Tuning a minibinder against an Spx/MgsR family protein

Our target is an Spx/MgsR family RNA polymerase-binding regulatory protein from Cyclobacteriaceae.

The target sequence: MKKLSVFGIKNCNTMKKTFDFLNENNIPYQFIDYKKQAPDVALLEKFLEKVSLESLINKKGTTYKKLNEEDKQKMESENSALNMLSSNSSMIKRPIIEFPNGDLVLGFEPEKILSKVV

The starting binder: QNFSRAERQRIFEQIAALSRQAIRENPNASQEEIEAILRREVEKMPPEEQEILMTAVRLLLRAWFKYN

Computed backbone of the complex, before any changes:
């Protein structure tokens, strides 16, 4: 049986919604906790094969908002952004859901998730 | 009936579009009212697709009304 991989940070309302939704719809998954397996640049580069850098960045949290202008500008280029994201996992979009065929869904998007499991 | 993954995805996307349209056109309708609208549309579709379409309708509406 092939499972989804759900990446993120465990103690987050969006993650709770995601787990509840997957369980409620009997969609099997494994959770990969950023705090237990620190996201490295190689993992982030793998995601960038499927999604844009802009979509990978969580700009709504306090970590991003507290960046000075120089650091915010560094988040605009891949090389510097990936190093910053790997060091600050709260700035990585969550959840990231990887389907068995390699497709990704970023964020809690029930319709998109359902479209890939039917 | 065994639909391919591509056929199931196409069928799902068709009914997702109809579901979004029904919600948009009926902003004050209950989940049950929207489901009834969509059931009438599904009944016009090929009989072999109707069960999978109504399953998708129920899943989509449950998610919409729970998280929106």
């Amino acid at each position: 049986m092939k499972k989804l991989s759900v990446f993120g940070i465990k103690n987050c309302n969006t993650m709770k919604k995601t787990f509840d939704f997957l369980n409620e719809n009997n969609i099997p998954y494994q959770f990969i906790d950023y705090k237990k397996q620190a996201p490295d640049v190689a993992l982030l580069e793998k995601f960038l094969e499927k999604v844009s850098l802009e979509s990978l960045i969580n700009k709504k949290g306090t970590t991003y908002k507290k960046l000075n202008e120089e650091d915010k500008q560094k988040m605009e280029s891949e090389n510097s952004a990936l190093n910053m994201l790997s060091s600050n996992s709260s700035m990585i979009k969550r959840p990231i859901i990887e389907f068995p065929n390699g497709d990704l869904v970023l964020g809690f998007e029930p319709e998109k998730i359902l479209s890939k499991v039917v | 009936q065994n639909f391919s993954r591509a056929e199931r995805q196409r069928i799902f996307e068709q009914i997702a579009a109809l579901s979004r349209q029904a919600i948009r056109e009926n902003p004050n309708a209950s989940q049950e009212e929207i489901e009834a609208i969509l059931r009438r549309e599904v009944e016009k579709m090929p009989p072999e697709e109707q069960e999978i379409l109504m399953t998708a309708v129920r899943l989509l509406l449950r998610a919409w009304f729970k998280y929106n």

Every structure and every effect on binding here is computed, and none is measured.

We begin with R62K, in helix 3 of the binder, where Arg62 rests against the target's Glu24 and hydrogen bonds to its Asn25. Modeling suggests that the binder keeps about the same affinity. Lys62 forms a salt bridge with Glu24 in place of those contacts, and the binder's Leu59 slips off the target's Leu114. The gains and losses may simply cancel. The starting design remains our template, the best design so far, on which each new variant is built.

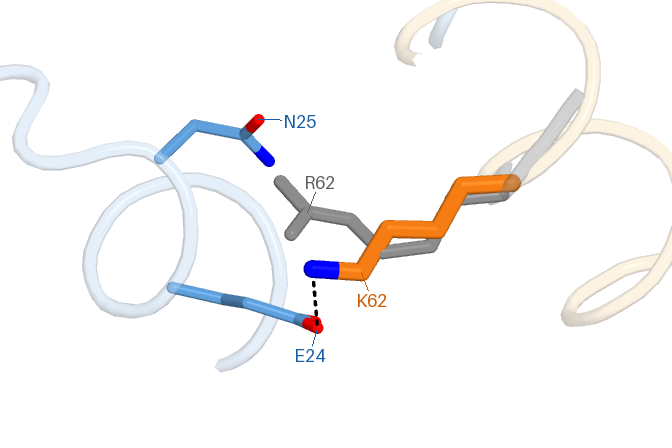
The R62K site beside the target's Glu24 and Asn25, with the old side chain in gray, the new one in orange and target residues in blue. Dashes in these pictures mark polar contacts in a single prediction; the discussion ignores those that don't recur across predictions.

Now to helix 1 and F12I. The binder's Phe12 lies against Leu114, Ser115 and Val118, at the target's C-terminal end. This variant is predicted to associate less readily than the template. It has no reliable bound structure to inspect, but isoleucine is smaller and branches near the backbone, so it probably cannot cover this largely nonpolar patch as a flat ring does.

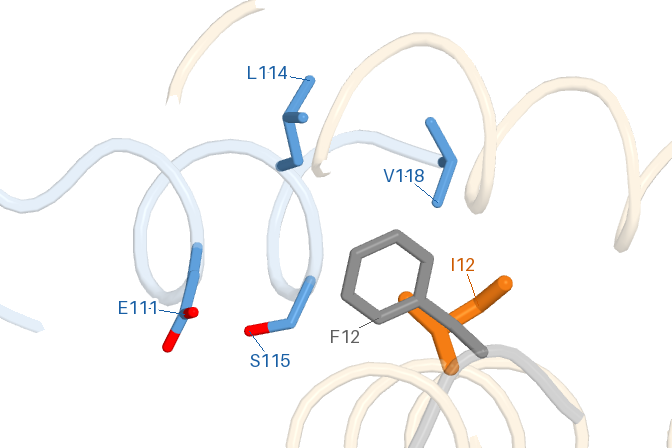
F12I, with the target's Glu111, Leu114, Ser115 and Val118.

L60Y changes a helix 3 leucine that leans on the target's Glu111. For this variant, the computed association is strongly disfavored relative to the template. Its placement on the target is uncertain, and my guess is that the longer, rigid tyrosine finds too little room.

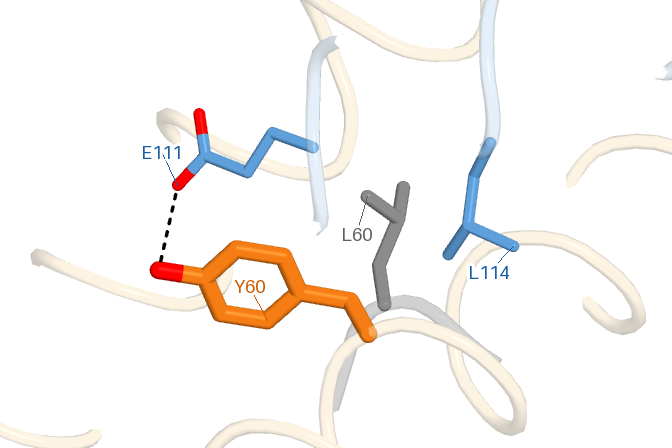
L60Y near the target's Glu111 and Leu114.

Next, F12Y adds a hydroxyl to the ring that sits on the target's Leu114, Ser115 and Val118. The prediction is a large reduction in binding, with no convincing complex. A hydroxyl takes up space and needs a hydrogen bond partner, and this patch may offer neither.

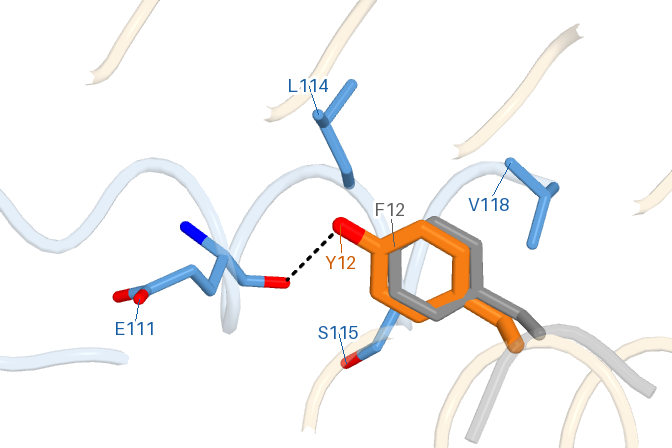
F12Y among the target's Glu111, Leu114, Ser115 and Val118.

One turn along helix 1, the binder's Ala16 touches the target's Glu111, and the mutation is A16M. Modeling suggests that the binder loses much of its affinity. No dependable arrangement emerges. If a lone methyl group already reaches the target, methionine may well push the two surfaces apart.

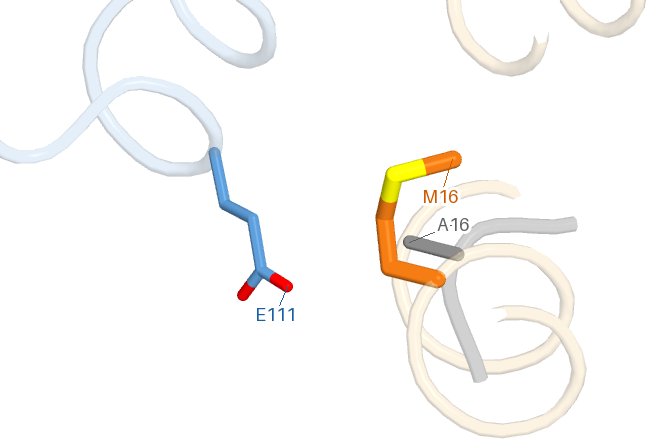
A16M opposite the target's Glu111.

Next door is I15A, which shortens a helix 1 residue that has no lasting contact with the target. This variant is expected to associate more readily than the template. Ala15 makes no lasting contact either, and the binder's Leu59 leaves the target's Leu114, so the contacts do not explain the gain. Alanine favors helices, and it might also let the binder's own helices settle differently. We carry I15A forward in the template.

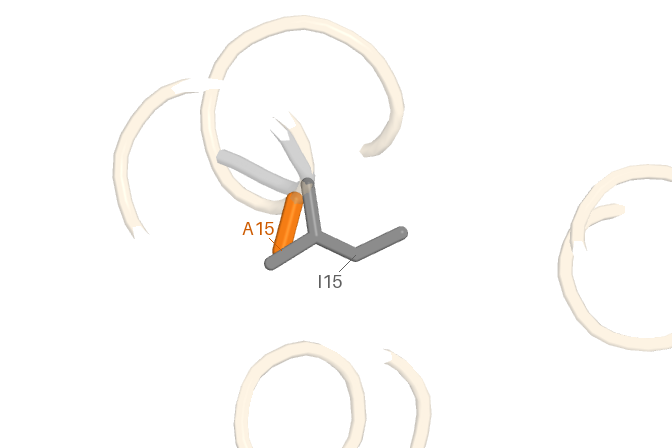
The I15A site, with no target residue near enough to draw.

R20E reverses the charge of a helix 1 arginine that forms a salt bridge with the target's Glu111. In the models, association is heavily disfavored compared with the template. There is no trustworthy complex, but the likely reason is simple: an attractive pair becomes two negative charges facing each other.

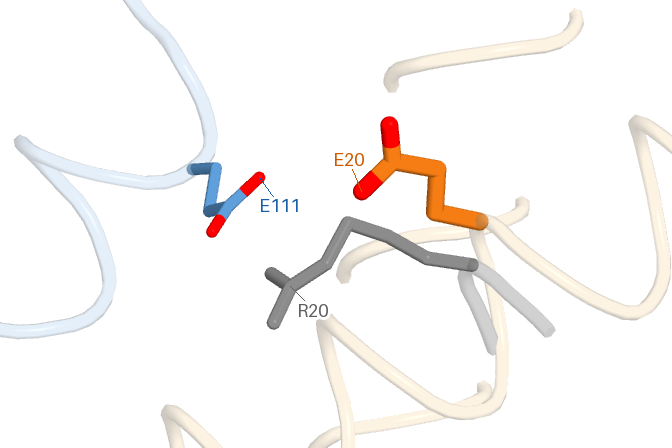
R20E across from the target's Glu111.

Near the end of helix 3, the binder's Lys66 makes a salt bridge with the target's Glu24, and we try K66L. The predicted effect is much weaker binding, and the binder finds no clear position. Leucine can offer carbon surface but cannot pair with a carboxylate, which suggests that the charge matters here.

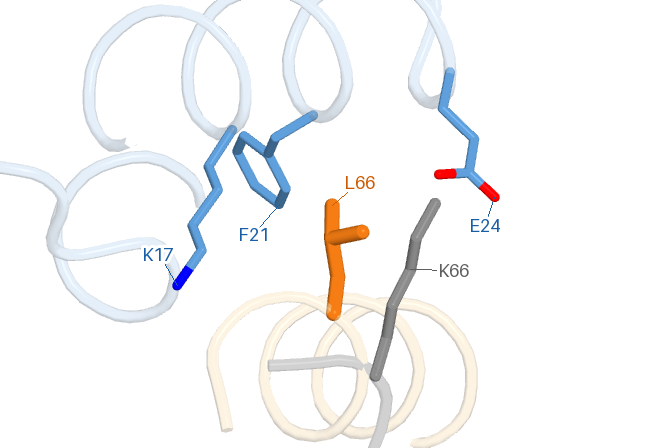
K66L, with the target's Lys17, Phe21 and Glu24.

R8V takes us back to helix 1. In the current template, Arg8 only grazes the target's Val118, although in the starting design it also hydrogen bonded to that residue's backbone. Modeling suggests a steep loss of affinity, and it yields no reliable complex. So light a contact hardly explains this. Val118 ends the target chain as modeled, so perhaps a long, positive side chain is useful near the terminal carboxylate.

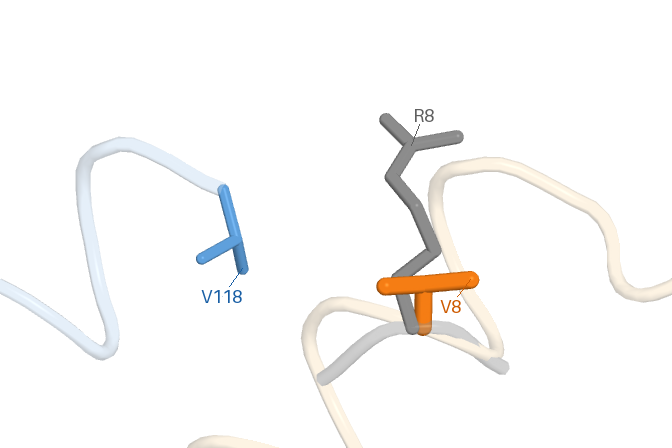
R8V next to the target's Val118.

With F12A, we remove the binder's ring from the target's Leu114, Ser115 and Val118 altogether. The variant is predicted to associate far less readily than the template. Its bound structure is uncertain, and presumably a methyl group leaves most of that patch uncovered.

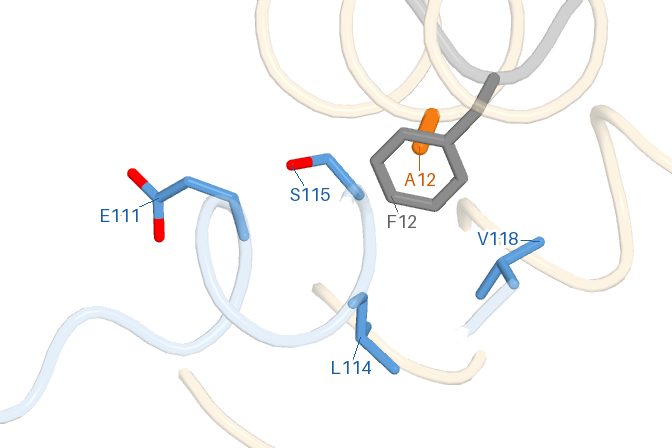
F12A facing the target's Glu111, Leu114, Ser115 and Val118.

Here are two helix 1 mutations together, R8Y and A16I. Arg8 brushes the target's Val118, and Ala16 sits against its Glu111. Computed association for the pair is strongly disfavored, with no credible docking. We cannot divide the blame, since both positions have already fared badly with other replacements. Lost charge at 8 and crowding at 16 are each plausible.

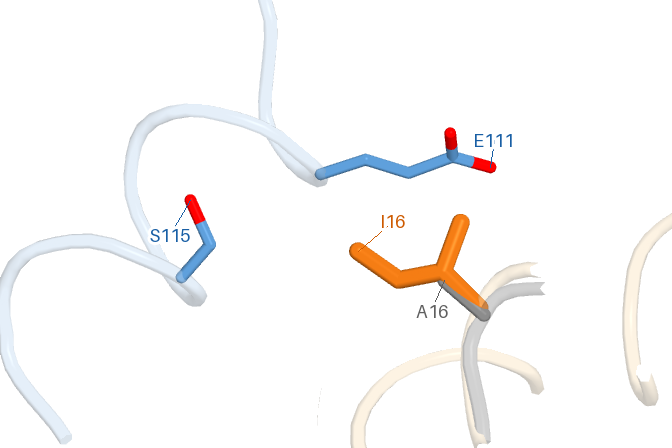
The A16I mutation of the R8Y, A16I variant, with the target's Glu111 and Ser115.

Another pair, I52T and V57I, lies in helix 3, where neither original residue keeps in contact with the target. The prediction is improved binding. The new residues also stay off the target, but the binder's Ala63 now packs against the target's Pro110. A small adjustment in how helix 3 sits could be responsible, though we cannot credit either mutation alone. Both join I15A in the template.

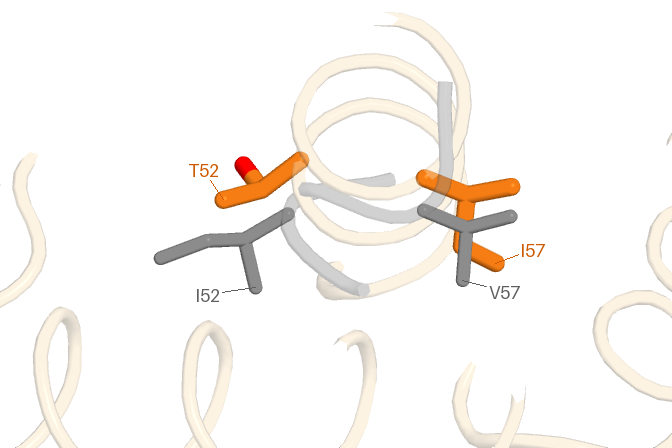
I52T and V57I, with no target residue close enough to show.

F12L puts a different hydrophobic residue where the binder's phenylalanine meets the target's Leu114, Ser115 and Val118. Modeling suggests that affinity drops sharply, and no well-defined complex forms. Taken with isoleucine, this implies that being hydrophobic is not enough, and that the size and flat shape of the ring count.

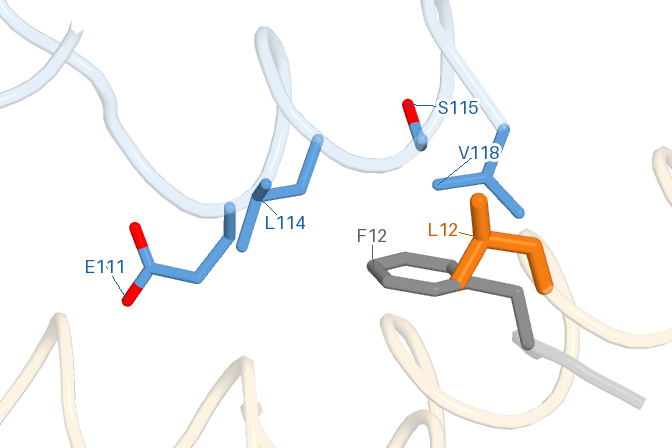
F12L alongside the target's Glu111, Leu114, Ser115 and Val118.

Now we combine F12K with Y67F. Phe12 covers that same C-terminal patch, while Tyr67, at the end of the binder's helix 3, nestles against the target's Lys17, Phe21 and Phe108. This variant is expected to associate much less readily than the template, and its position is unresolved. A charged lysine on the nonpolar patch could account for the whole loss, so we learn little about whether Tyr67 needs its hydroxyl.

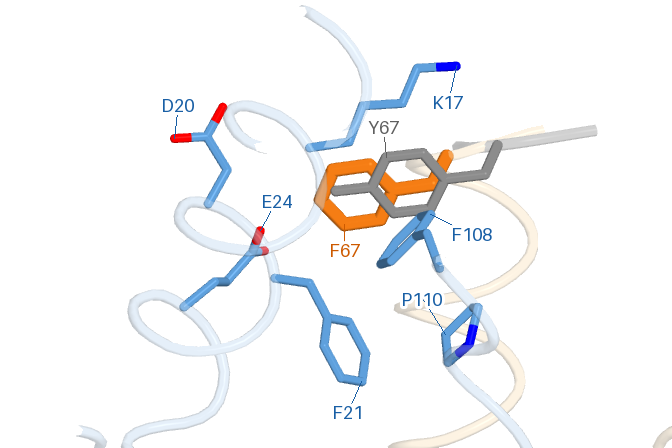
The Y67F mutation of the F12K, Y67F variant, with the target's Lys17, Asp20, Phe21, Glu24, Phe108 and Pro110.

Q9L changes a helix 1 glutamine that just skims the target's Ser115 and Val118. For this variant, the modeled association is favored over the template. Leu9 packs against Val118, which the binder's Arg8 and Phe12 also touch. A nonpolar side chain probably suits the valine better than an amide does, and extends the hydrophobic contact around Phe12. Q9L goes into the template.

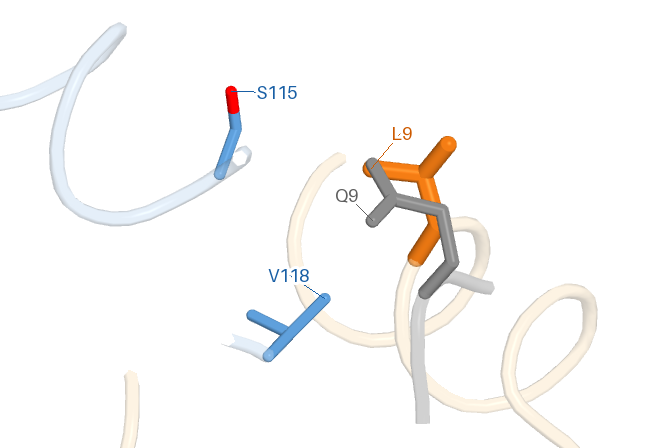
Q9L beside the target's Ser115 and Val118.

In this template, the binder's Arg8 lies against the target's Val118, and the next mutation is R8F. The prediction is greatly reduced binding, with no dependable structure. The nonpolar gain at position 9 does not seem to transfer to its neighbor, perhaps because a ring lacks arginine's charge and flexibility.

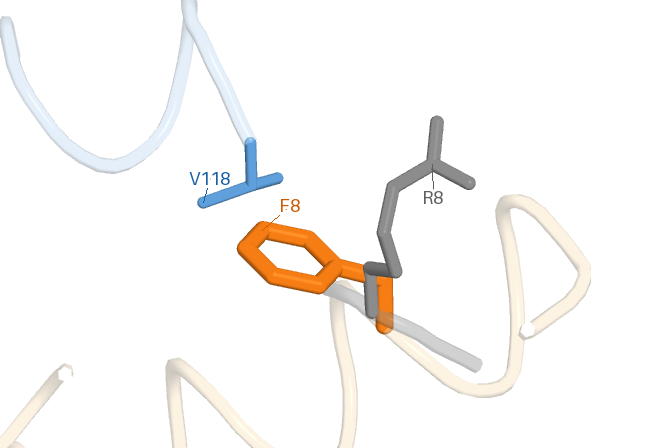
R8F near the target's Val118, with the variant overlaid on the earlier design's pose.

R8Q swaps the same arginine on the target's Val118 for a polar, neutral residue. Modeling suggests that the binder loses a great deal of affinity. This time we do have a structure to read. Gln8 scarcely reaches Val118, and the binder's Leu9 loses its packing there too. The binder's Tyr67 gains a hydrogen bond to the backbone of the target's Phe21, but that apparently cannot compensate. Arg8 may help hold this end of helix 1 in place.

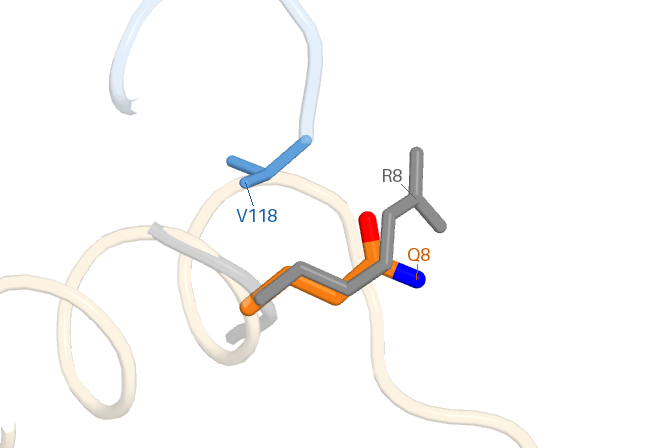
R8Q and the target's Val118.

R8L offers the target's Val118 a leucine in place of the arginine resting on it. The variant is predicted to associate far less readily than the template, and it has no settled position. Aliphatic, aromatic and polar replacements have now all done poorly. Each lacks arginine's charge and full reach, and we cannot tell which matters more.

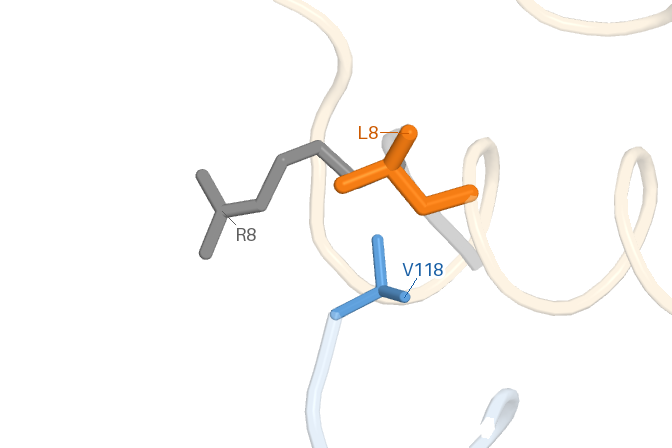
R8L adjacent to the target's Val118.

We return to F12Y, now on the updated template, where Phe12 still packs against the target's Leu114, Ser115 and Val118. Computed association is again strongly disfavored, without a reliable complex. The mutations gathered in between do not appear to make the hydroxyl any more welcome.

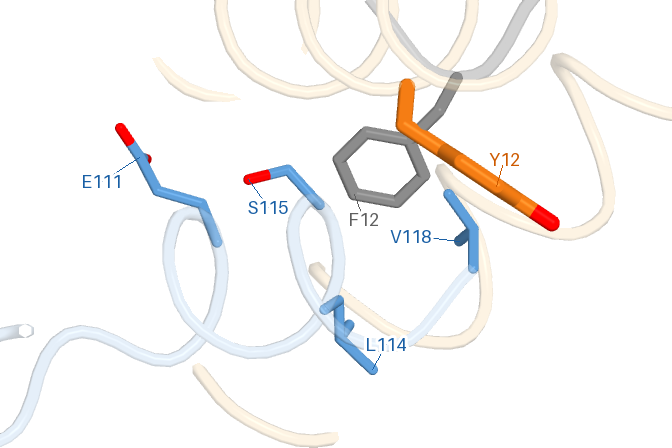
F12Y on the updated template, with the target's Glu111, Leu114, Ser115 and Val118.

The best design overall carries Q9L, I15A, I52T and V57I. It is predicted to bind far better than the starting design, and its modeled interface is a confident one.

Its sequence: QNFSRAERLRIFEQAAALSRQAIRENPNASQEEIEAILRREVEKMPPEEQETLMTAIRLLLRAWFKYN

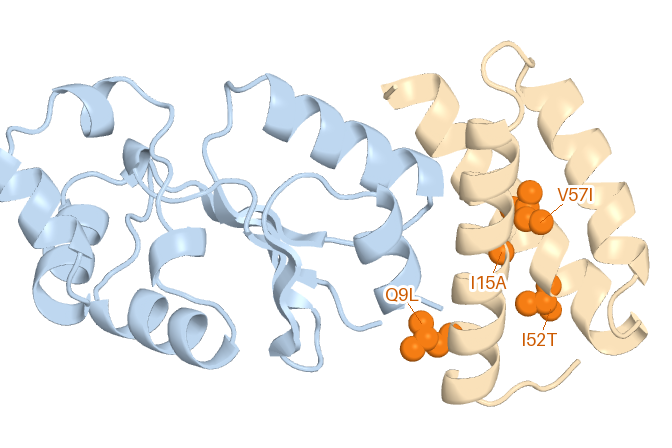
The final complex, with the target in pale blue, the binder in pale orange and the side chains that differ from the start as orange spheres.

So what does this target want? At its C-terminal patch of Leu114, Ser115 and Val118, the predictions favor phenylalanine at binder position 12, with leucine at 9 and arginine at 8 closing around Val118. At the target's Glu111, they favor a small alanine at 16, leucine at 60 and a positive arginine at 20. At the target's Glu24 and Asn25, they favor lysine at 66 and accept arginine or lysine at 62. The binder's Tyr67 lies against the target's Lys17, Phe21 and Phe108, and its Ala63 against Pro110, though neither was varied alone.

The predictions argue against replacing Phe12 or Arg8, adding bulk at 16 or 60, and giving up the positive charges that face the target's glutamates. They favor keeping those anchors and looking for gains at the rim of the interface and in residues that stay off the target.